# Side-chain replacements in a minibinder against a bacterial metallopeptidase family protein

This site on a bacterial metallopeptidase family protein presents a mixed surface. Leucine, phenylalanine, methionine and isoleucine side chains lie beside charged residues and loops with exposed backbone groups. A binder has to cover the nonpolar part without leaving the polar groups cut off from both water and hydrogen-bonding partners.

Target sequence: MARADFQEILRQALDDLPELFRQALENVAVVVEDWPPDWLLDELEIPPDETLYGFYHGVPLPERSVSLTGNLPDKISIYRGPLVEDFPDPVELRRQIRVTLLHEIGHYFGMDEEDLGRIGYE

Starting minibinder, 73 residues: MEKLDETAFEIIRKTLYLAVSEGDTDFADVLTESTLKGLVEKYKDDEESVKFNVDFIKEIHEEVMKEVEEKNQ

Computed backbone of the complex, before any changes:
Amino acid sequence: MARADFQEILRQALDDLPELFRQALENVAVVVEDWPPDWLLDELEIPPDETLYGFYHGVPLPERSVSLTGNLPDKISIYRGPLVEDFPDPVELRRQIRVTLLHEIGHYFGMDEEDLGRIGYE
Amino acid sequence: MEKLDETAFEIIRKTLYLAVSEGDTDFADVLTESTLKGLVEKYKDDEESVKFNVDFIKEIHEEVMKEVEEKNQ
Repeated sequence: MARADFQEILRQALDDLPELFRQALENVAVVVEDWPPDWLLDELEIPPDETLYGFYHGVPLPERSVSLTGNLPDKISIYRGPLVEDFPDPVELRRQIRVTLLHEIGHYFGMDEEDLGRIGYE
Repeated sequence: MEKLDETAFEIIRKTLYLAVSEGDTDFADVLTESTLKGLVEKYKDDEESVKFNVDFIKEIHEEVMKEVEEKNQ
């Protein structure tokens, strides 16, 4: 899949987000990267036969203090390689990108997987 | 005493107001709970900071609920 086609599907997935989550992205950049770096896969203990579709880089909102201000990265990486490899169908790719975005924005809010399940964003 | 960053607080408050205004009280409850959990963990060795920030967030949630209720009358 060409990079331009992926960017369009990403744009569509961003438009599919609930309003609450879409507004969070006014404060968090979404960046497309080809593959998750090895150091991140190692830190998250992801097995060699699994992968990572996205990752929130930053300090979650509830963990920010006045003594921790300034230049912290606040971005979500979306990993094109794993996503296209596992979801070559554009409809399923769009859906999976949406799911990935919801989970990573949830981490920005300080929500874990149990929290996201309670509000219907599995 | 450590306090939640003012920009982070403004984002949390705005998000709570929007969620309650749209009738998504489950989202608002989870956001408040996750925020309180994060504050307690962050400041667990500083009881004064925990109490201040926890009390503050609980008060803000109640104020947002009242503000939205009054607007719907």

The binder's N-terminal loop follows the target loop from Arg64 to Ser67. Binder helix 1 crosses target Leu61, Phe109 and Leu20, while helix 2 covers target Met111 and reaches the charges around it. All structures and binding effects here are computed, and only experiments could confirm them. Each variant is made from, and compared with, the working design, meaning the best design so far. Replacements are always in the binder.

## Lys3Met

When Lys3Met is introduced into the starting design, predicted binding is essentially unchanged. This loop residue forms a backbone-to-backbone hydrogen bond with target Val66, which methionine makes just as lysine does. The charge appears dispensable, and the starting design remains the working design.

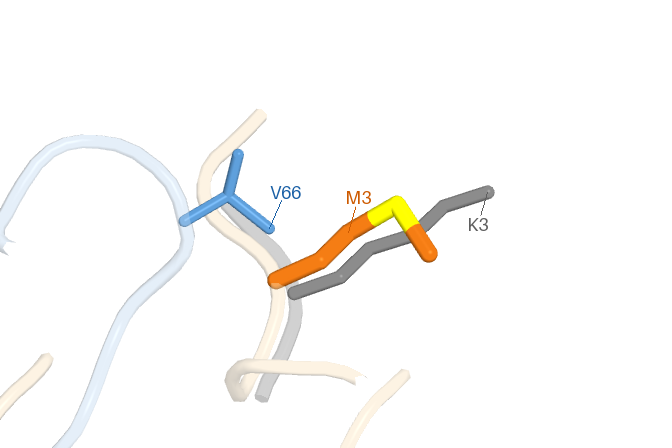
Lys3Met beside target Val66, with the old side chain in gray, the new one in orange and the target residue in blue. Dashes in these pictures mark polar contacts in a single prediction; the text follows the consensus of the predictions, so the two can differ.

## Gly38Asn

The binder bearing Gly38Asn is predicted to stick to the target better than the working design. Glycine in helix 2 only grazes target Pro62. Asparagine rests against that proline and hydrogen-bonds to the backbone of target Gly110. Bridging these separate stretches of the target probably outweighs the loss of the bond from binder Glu2 to target Ser67 and the contact between binder Ala19 and target Leu20. Asn38 is carried forward.

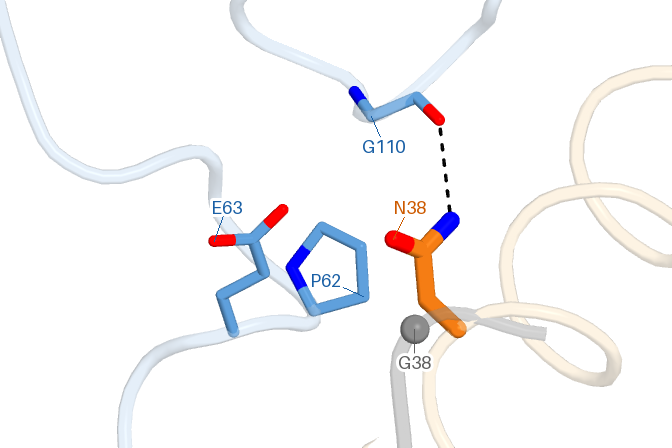
Gly38Asn with target Pro62, Glu63 and Gly110.

## Asp26Glu

As far as modelled binding goes, Asp26Glu is neutral. Aspartate in helix 2 brushes target Ile119. The longer glutamate also comes near target Arg118, but forms no salt bridge with it despite the opposite charge. Asp26 stays.

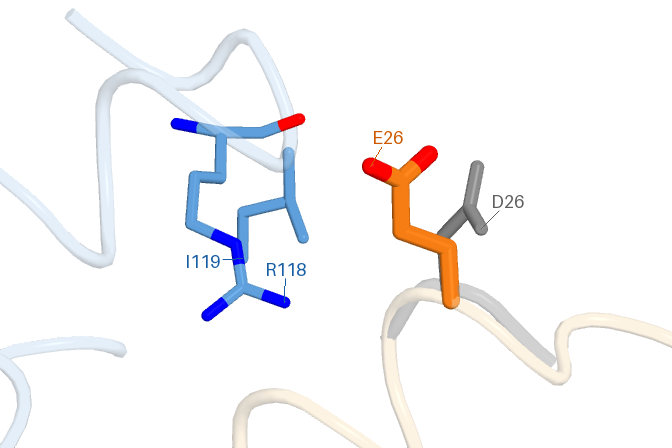
Asp26Glu near target Arg118 and Ile119.

## Leu31Thr and Lys37Pro

When Leu31Thr and Lys37Pro are introduced together, predicted binding is greatly weakened. In helix 2, Leu31 lies against target Phe109 and Met111, and Lys37 forms salt bridges with target Asp112 and Asp115. The variant cannot be placed reliably on the target, so its contacts are unknown. Threonine offers less nonpolar surface, while proline removes the charge and tends to break helices. Either could be responsible, and neither is kept.

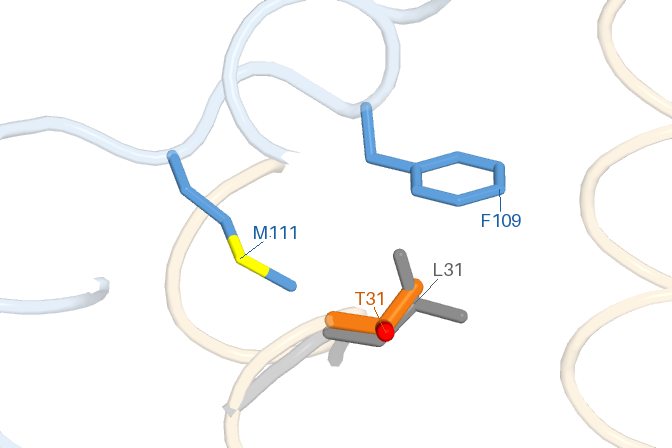
Leu31Thr with target Phe109 and Met111.

## Phe56Leu

The binder bearing Phe56Leu is expected to hold the target better than the working design. Neither side chain at this helix 3 position makes lasting contact with the target, although binder Glu2 regains its hydrogen bond to target Ser67. The contacts offer no direct explanation; a change in the binder's own packing is one possibility. Leu56 is carried forward.

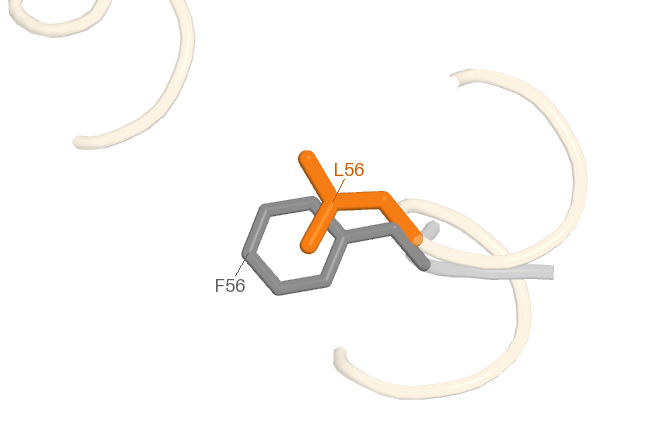
Phe56Leu, with no target residue close enough to be drawn.

## Ser34Thr

For predicted binding, Ser34Thr is detrimental. Serine in helix 2 sits against target Met111. Threonine keeps that contact, touches target Gly110 and hydrogen-bonds to target Asp115, while binder Ala19 returns to target Leu20. Added contacts therefore need not mean a better design. The branched side chain may crowd a close approach, or suit the helix less well. Ser34 stays.

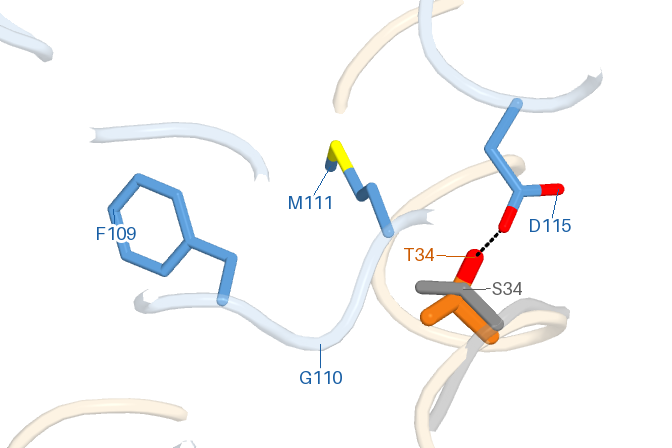
Ser34Thr among target Phe109, Gly110, Met111 and Asp115.

## Glu33Lys and Asn38His

When Glu33Lys and Asn38His enter the working design, computed binding is weakened. Both lie in helix 2. Lys33 loses glutamate's salt bridge to target Arg118, a residue it would tend to repel. His38 preserves the contact with target Pro62 and the bond to the Gly110 backbone, and adds a hydrogen bond to target Glu63.

Elsewhere, binder Ser34 gains a bond to the target Gly110 backbone, but binder Glu2 and Lys3 lose their hydrogen bonds to the target loop, and binder Val30 leaves target Arg118. The charge reversal is a plausible cause, though neither replacement is tested alone. Both are dropped.

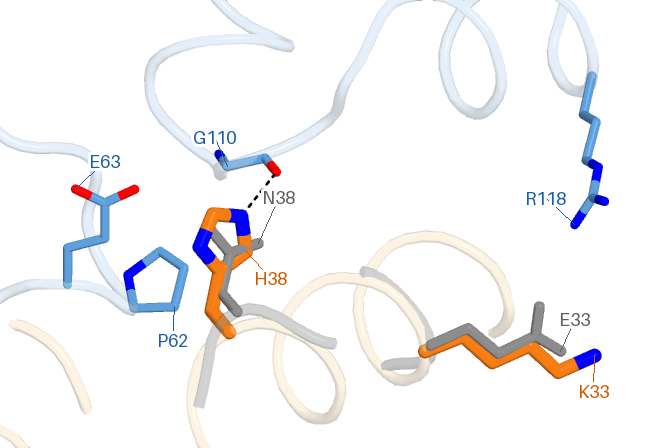
Asn38His and Glu33Lys with target Pro62, Glu63, Gly110 and Arg118.

## Met1Pro and Ile60Ala

The binder bearing Met1Pro and Ile60Ala is predicted to stick better than the working design. Position 1 begins the N-terminal loop and position 60 lies in helix 3, and neither engages the target steadily before or after. Proline restricts the backbone and alanine favors helices, but the contacts do not explain the gain or show which replacement supplies it. Both are carried forward.

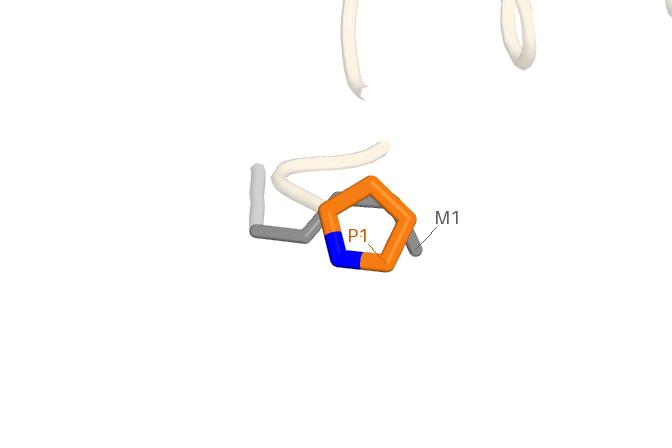
Met1Pro, with no target residue near enough to appear.

## Ser34His

As far as predicted binding goes, Ser34His is severely detrimental. Histidine gives up serine's contact with target Met111 and hydrogen-bonds to target Asp115 and the Gly110 backbone. Among other shifts, binder Lys37 loses its salt bridge to target Asp112, binder Val30 leaves target Arg118, and binder Lys14 loses its bond to target Gln23. Taken with the threonine result, this suggests that there is little room here and that a ring disturbs neighboring interactions. Ser34 stays.

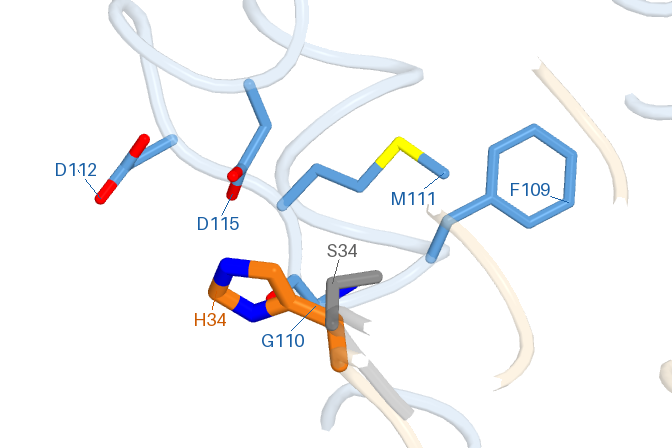
Ser34His among target Phe109, Gly110, Met111, Asp112 and Asp115.

## Asp24Tyr

When Asp24Tyr is introduced, modelled binding is left about the same. Aspartate, in the loop between helices 1 and 2, skims target Tyr121, whereas tyrosine lies against target Pro18 and Leu20. Binder Glu2 picks up target Ser65, but binder Phe27 loses contact with target Phe109, so gains at the edge may be offset in the center. Asp24 stays.

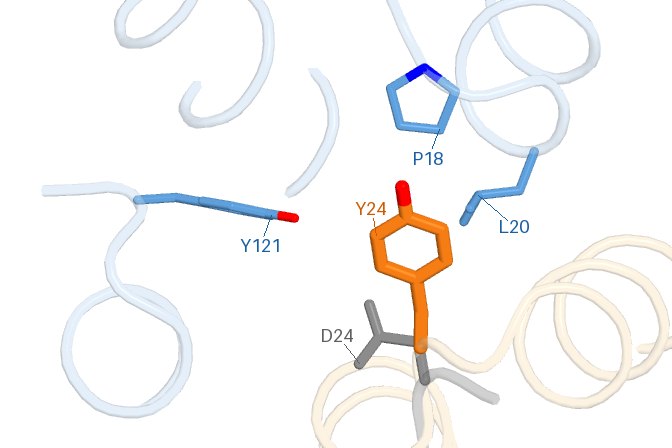
Asp24Tyr with target Pro18, Leu20 and Tyr121.

## Lys14Asn and Lys42Thr

The binder bearing Lys14Asn and Lys42Thr is expected to stick about as well as the working design. In helix 1, asparagine maintains lysine's hydrogen bond to target Gln23. In helix 2, the shorter threonine loses the bond to the backbone of target Glu63 and only grazes that residue and Pro62. New bonds from binder Glu2 to target Ser65 and the Ser67 backbone may compensate. Neither replacement is kept.

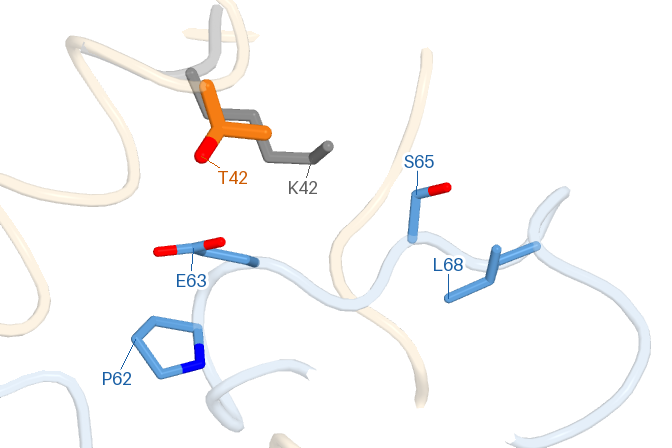
Lys42Thr with target Pro62, Glu63, Ser65 and Leu68.

## Leu4Phe and Phe27Tyr

For computed binding, the combination of Leu4Phe and Phe27Tyr is neutral. In the N-terminal loop, phenylalanine covers target Pro62 as leucine does. In helix 2, Tyr27 still nestles among target Leu20, Phe21, Met111, Ile119 and Tyr121, but loses Phe109. Binder Leu18 and Glu22 gain contact with target Glu19 and Leu20 respectively, while binder Lys3 releases target Val66. Both replacements preserve a large nonpolar surface, which may be why the pair is tolerated. The working design is unchanged.

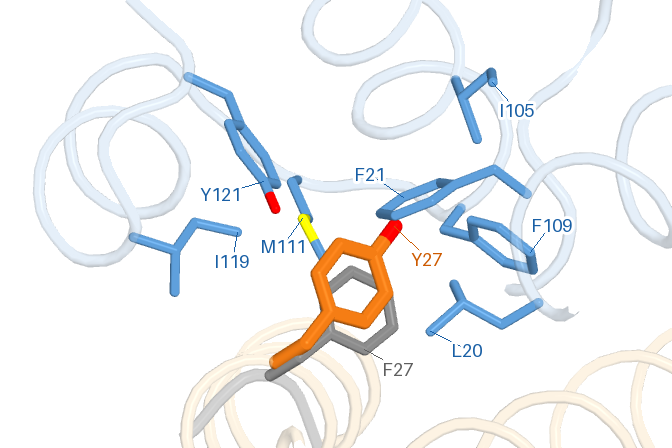
Phe27Tyr among target Leu20, Phe21, Ile105, Phe109, Met111, Ile119 and Tyr121.

## Lys3Gln and Glu6Gln

When Lys3Gln and Glu6Gln are introduced, predicted binding hardly changes. Gln3 loses the backbone hydrogen bond to target Val66 and only brushes the target loop. Position 6, in helix 1, loses its faint contact with the same valine. These peripheral interactions seem to contribute little, and neither replacement is adopted.

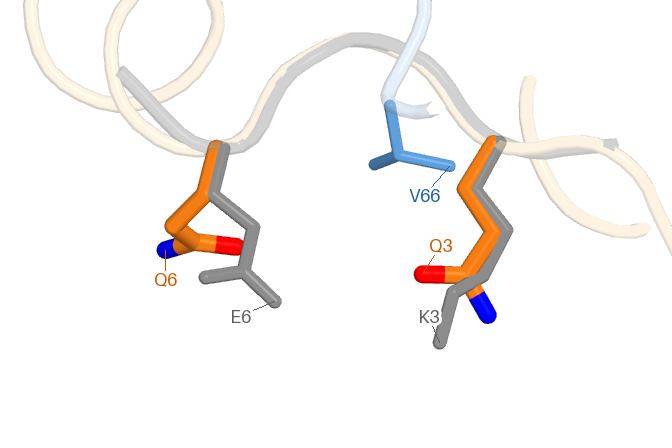
Lys3Gln and Glu6Gln near target Val66.

## Ile12Tyr and Leu18Lys

The binder bearing Ile12Tyr and Leu18Lys is predicted to stick worse than the working design. Both positions are in helix 1. Ile12 touches target Leu61, but the bulkier tyrosine finds no stable contact. Lys18 retains leucine's contacts with target Leu20 and Gln23 and reaches Glu19, though it brings a charge beside a nonpolar residue. Binder Lys14 also loses target Gln23, and binder Phe27 loses target Tyr121. Poorer nonpolar coverage from either replacement could explain the result, and both are dropped.

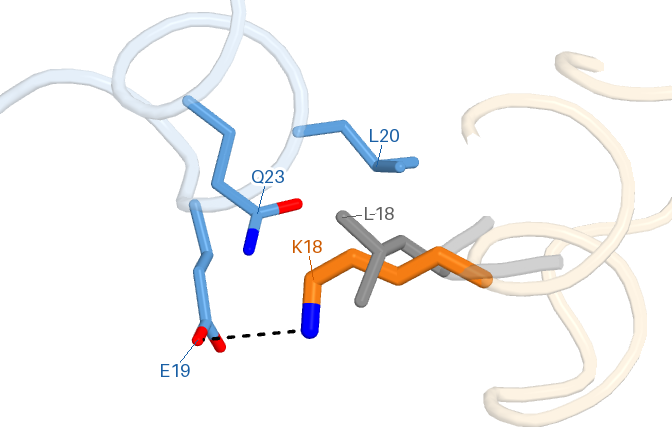
Leu18Lys with target Glu19, Leu20 and Gln23.

## Lys3Arg

As far as modelled binding goes, Lys3Arg is neutral. Arginine keeps the charge and the backbone hydrogen bond to target Val66, though it no longer rests against that residue. As with methionine, the identity of this loop side chain seems to matter little. Lys3 stays.

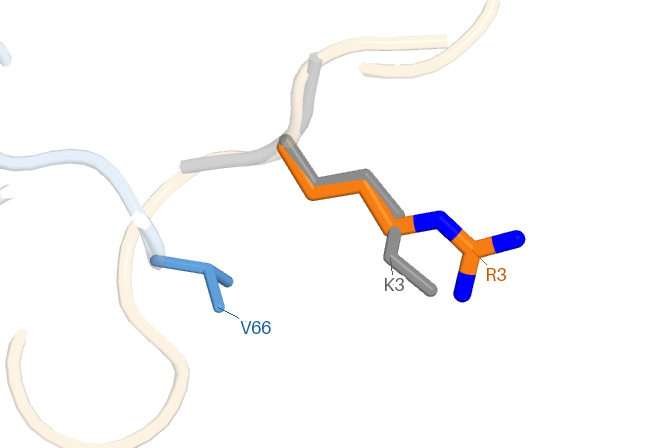
Lys3Arg beside target Val66.

## Ile12Leu

When Ile12Leu is introduced, predicted binding is essentially unchanged. Leucine meets target Leu61 from helix 1 just as isoleucine does, and binder Glu2 gains a hydrogen bond to target Ser65. An aliphatic side chain of this size appears to serve with either branching pattern. Ile12 stays.

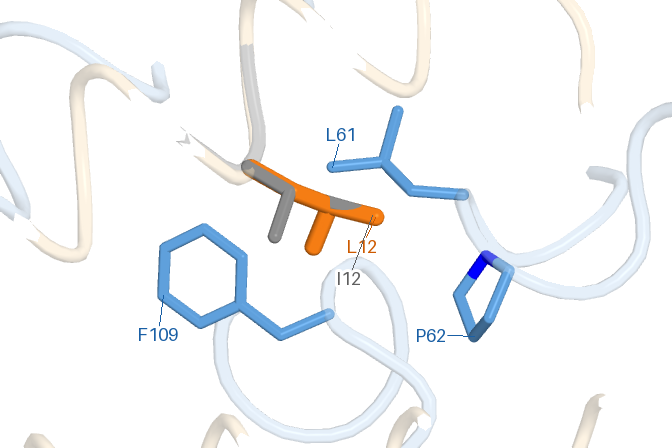
Ile12Leu with target Leu61, Pro62 and Phe109.

## Lys3Arg and Ile11Phe

The binder bearing Lys3Arg and Ile11Phe is expected to hold the target less well than the working design. Ile11 in helix 1 touches target Leu61, and phenylalanine extends this to target Ala24, Tyr108 and Phe109. Meanwhile, binder Arg3 loses its hold on target Val66. Because Lys3Arg alone is neutral, the decline points to Ile11Phe, at least in this pairing. The ring may be too large to fit without shifting the binder. Neither replacement is kept.

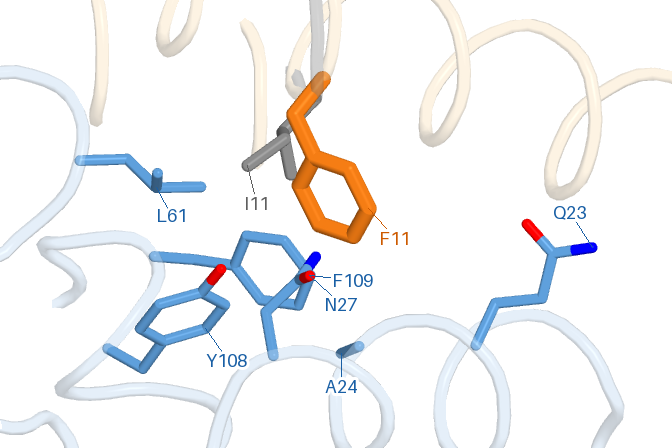
Ile11Phe among target Gln23, Ala24, Asn27, Leu61, Tyr108 and Phe109.

## The design with Met1Pro, Gly38Asn, Phe56Leu and Ile60Ala

The best design overall carries Met1Pro, Gly38Asn, Phe56Leu and Ile60Ala. Its predicted binding is far better than that of the starting design, and its interface is modelled with confidence. Of the new residues, only Asn38 makes steady contact with the target.

Final sequence: PEKLDETAFEIIRKTLYLAVSEGDTDFADVLTESTLKNLVEKYKDDEESVKFNVDLIKEAHEEVMKEVEEKNQ

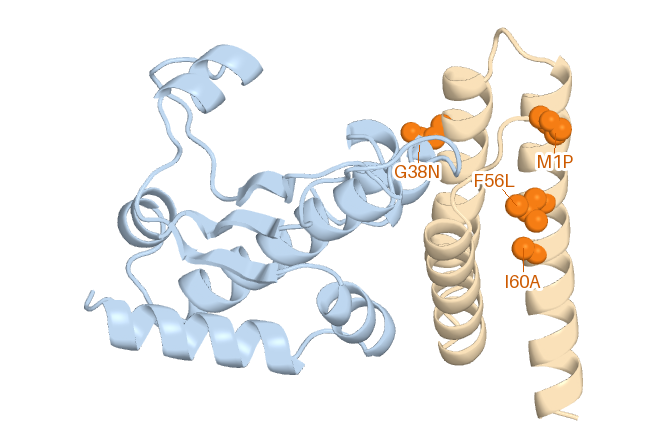
The whole final complex, with the target in pale blue, the binder in pale orange and the side chains that differ from the start as orange spheres.

## What this target wants from a binder

The predictions favor a nonpolar center that fits closely. Binder Ala8, Ile11 and Ile12 cover target Leu61, binder Thr15 and Leu31 meet target Phe109, and binder Leu18 meets target Leu20. An aromatic ring at binder position 27, next to Val30, spans the patch around target Met111 and Ile119. Similar side chains, such as Leu12 or the pair Phe4 and Tyr27, are tolerated.

Around this center, the predictions favor a small serine at binder position 34 and an asparagine at 38 that reaches the backbone of target Gly110. The favored designs also match charges, with binder Glu33 facing target Arg118 and binder Lys37 facing target Asp112 and Asp115. Binder positions 3, 6, 14, 24, 26 and 42 accept the replacements tried with little predicted effect. Away from the interface, Leu56 and the pair Pro1 and Ala60 are favored for reasons the contacts do not reveal.

The predictions argue against extra bulk at binder position 34 and probably against an aromatic ring at 11, even where these add contacts. They also disfavor Leu31Thr with Lys37Pro, Glu33Lys with Asn38His, and Ile12Tyr with Leu18Lys. Those pairs leave individual effects unresolved, but suggest caution with proline in helix 2, reversed charges and polar groups on the nonpolar face.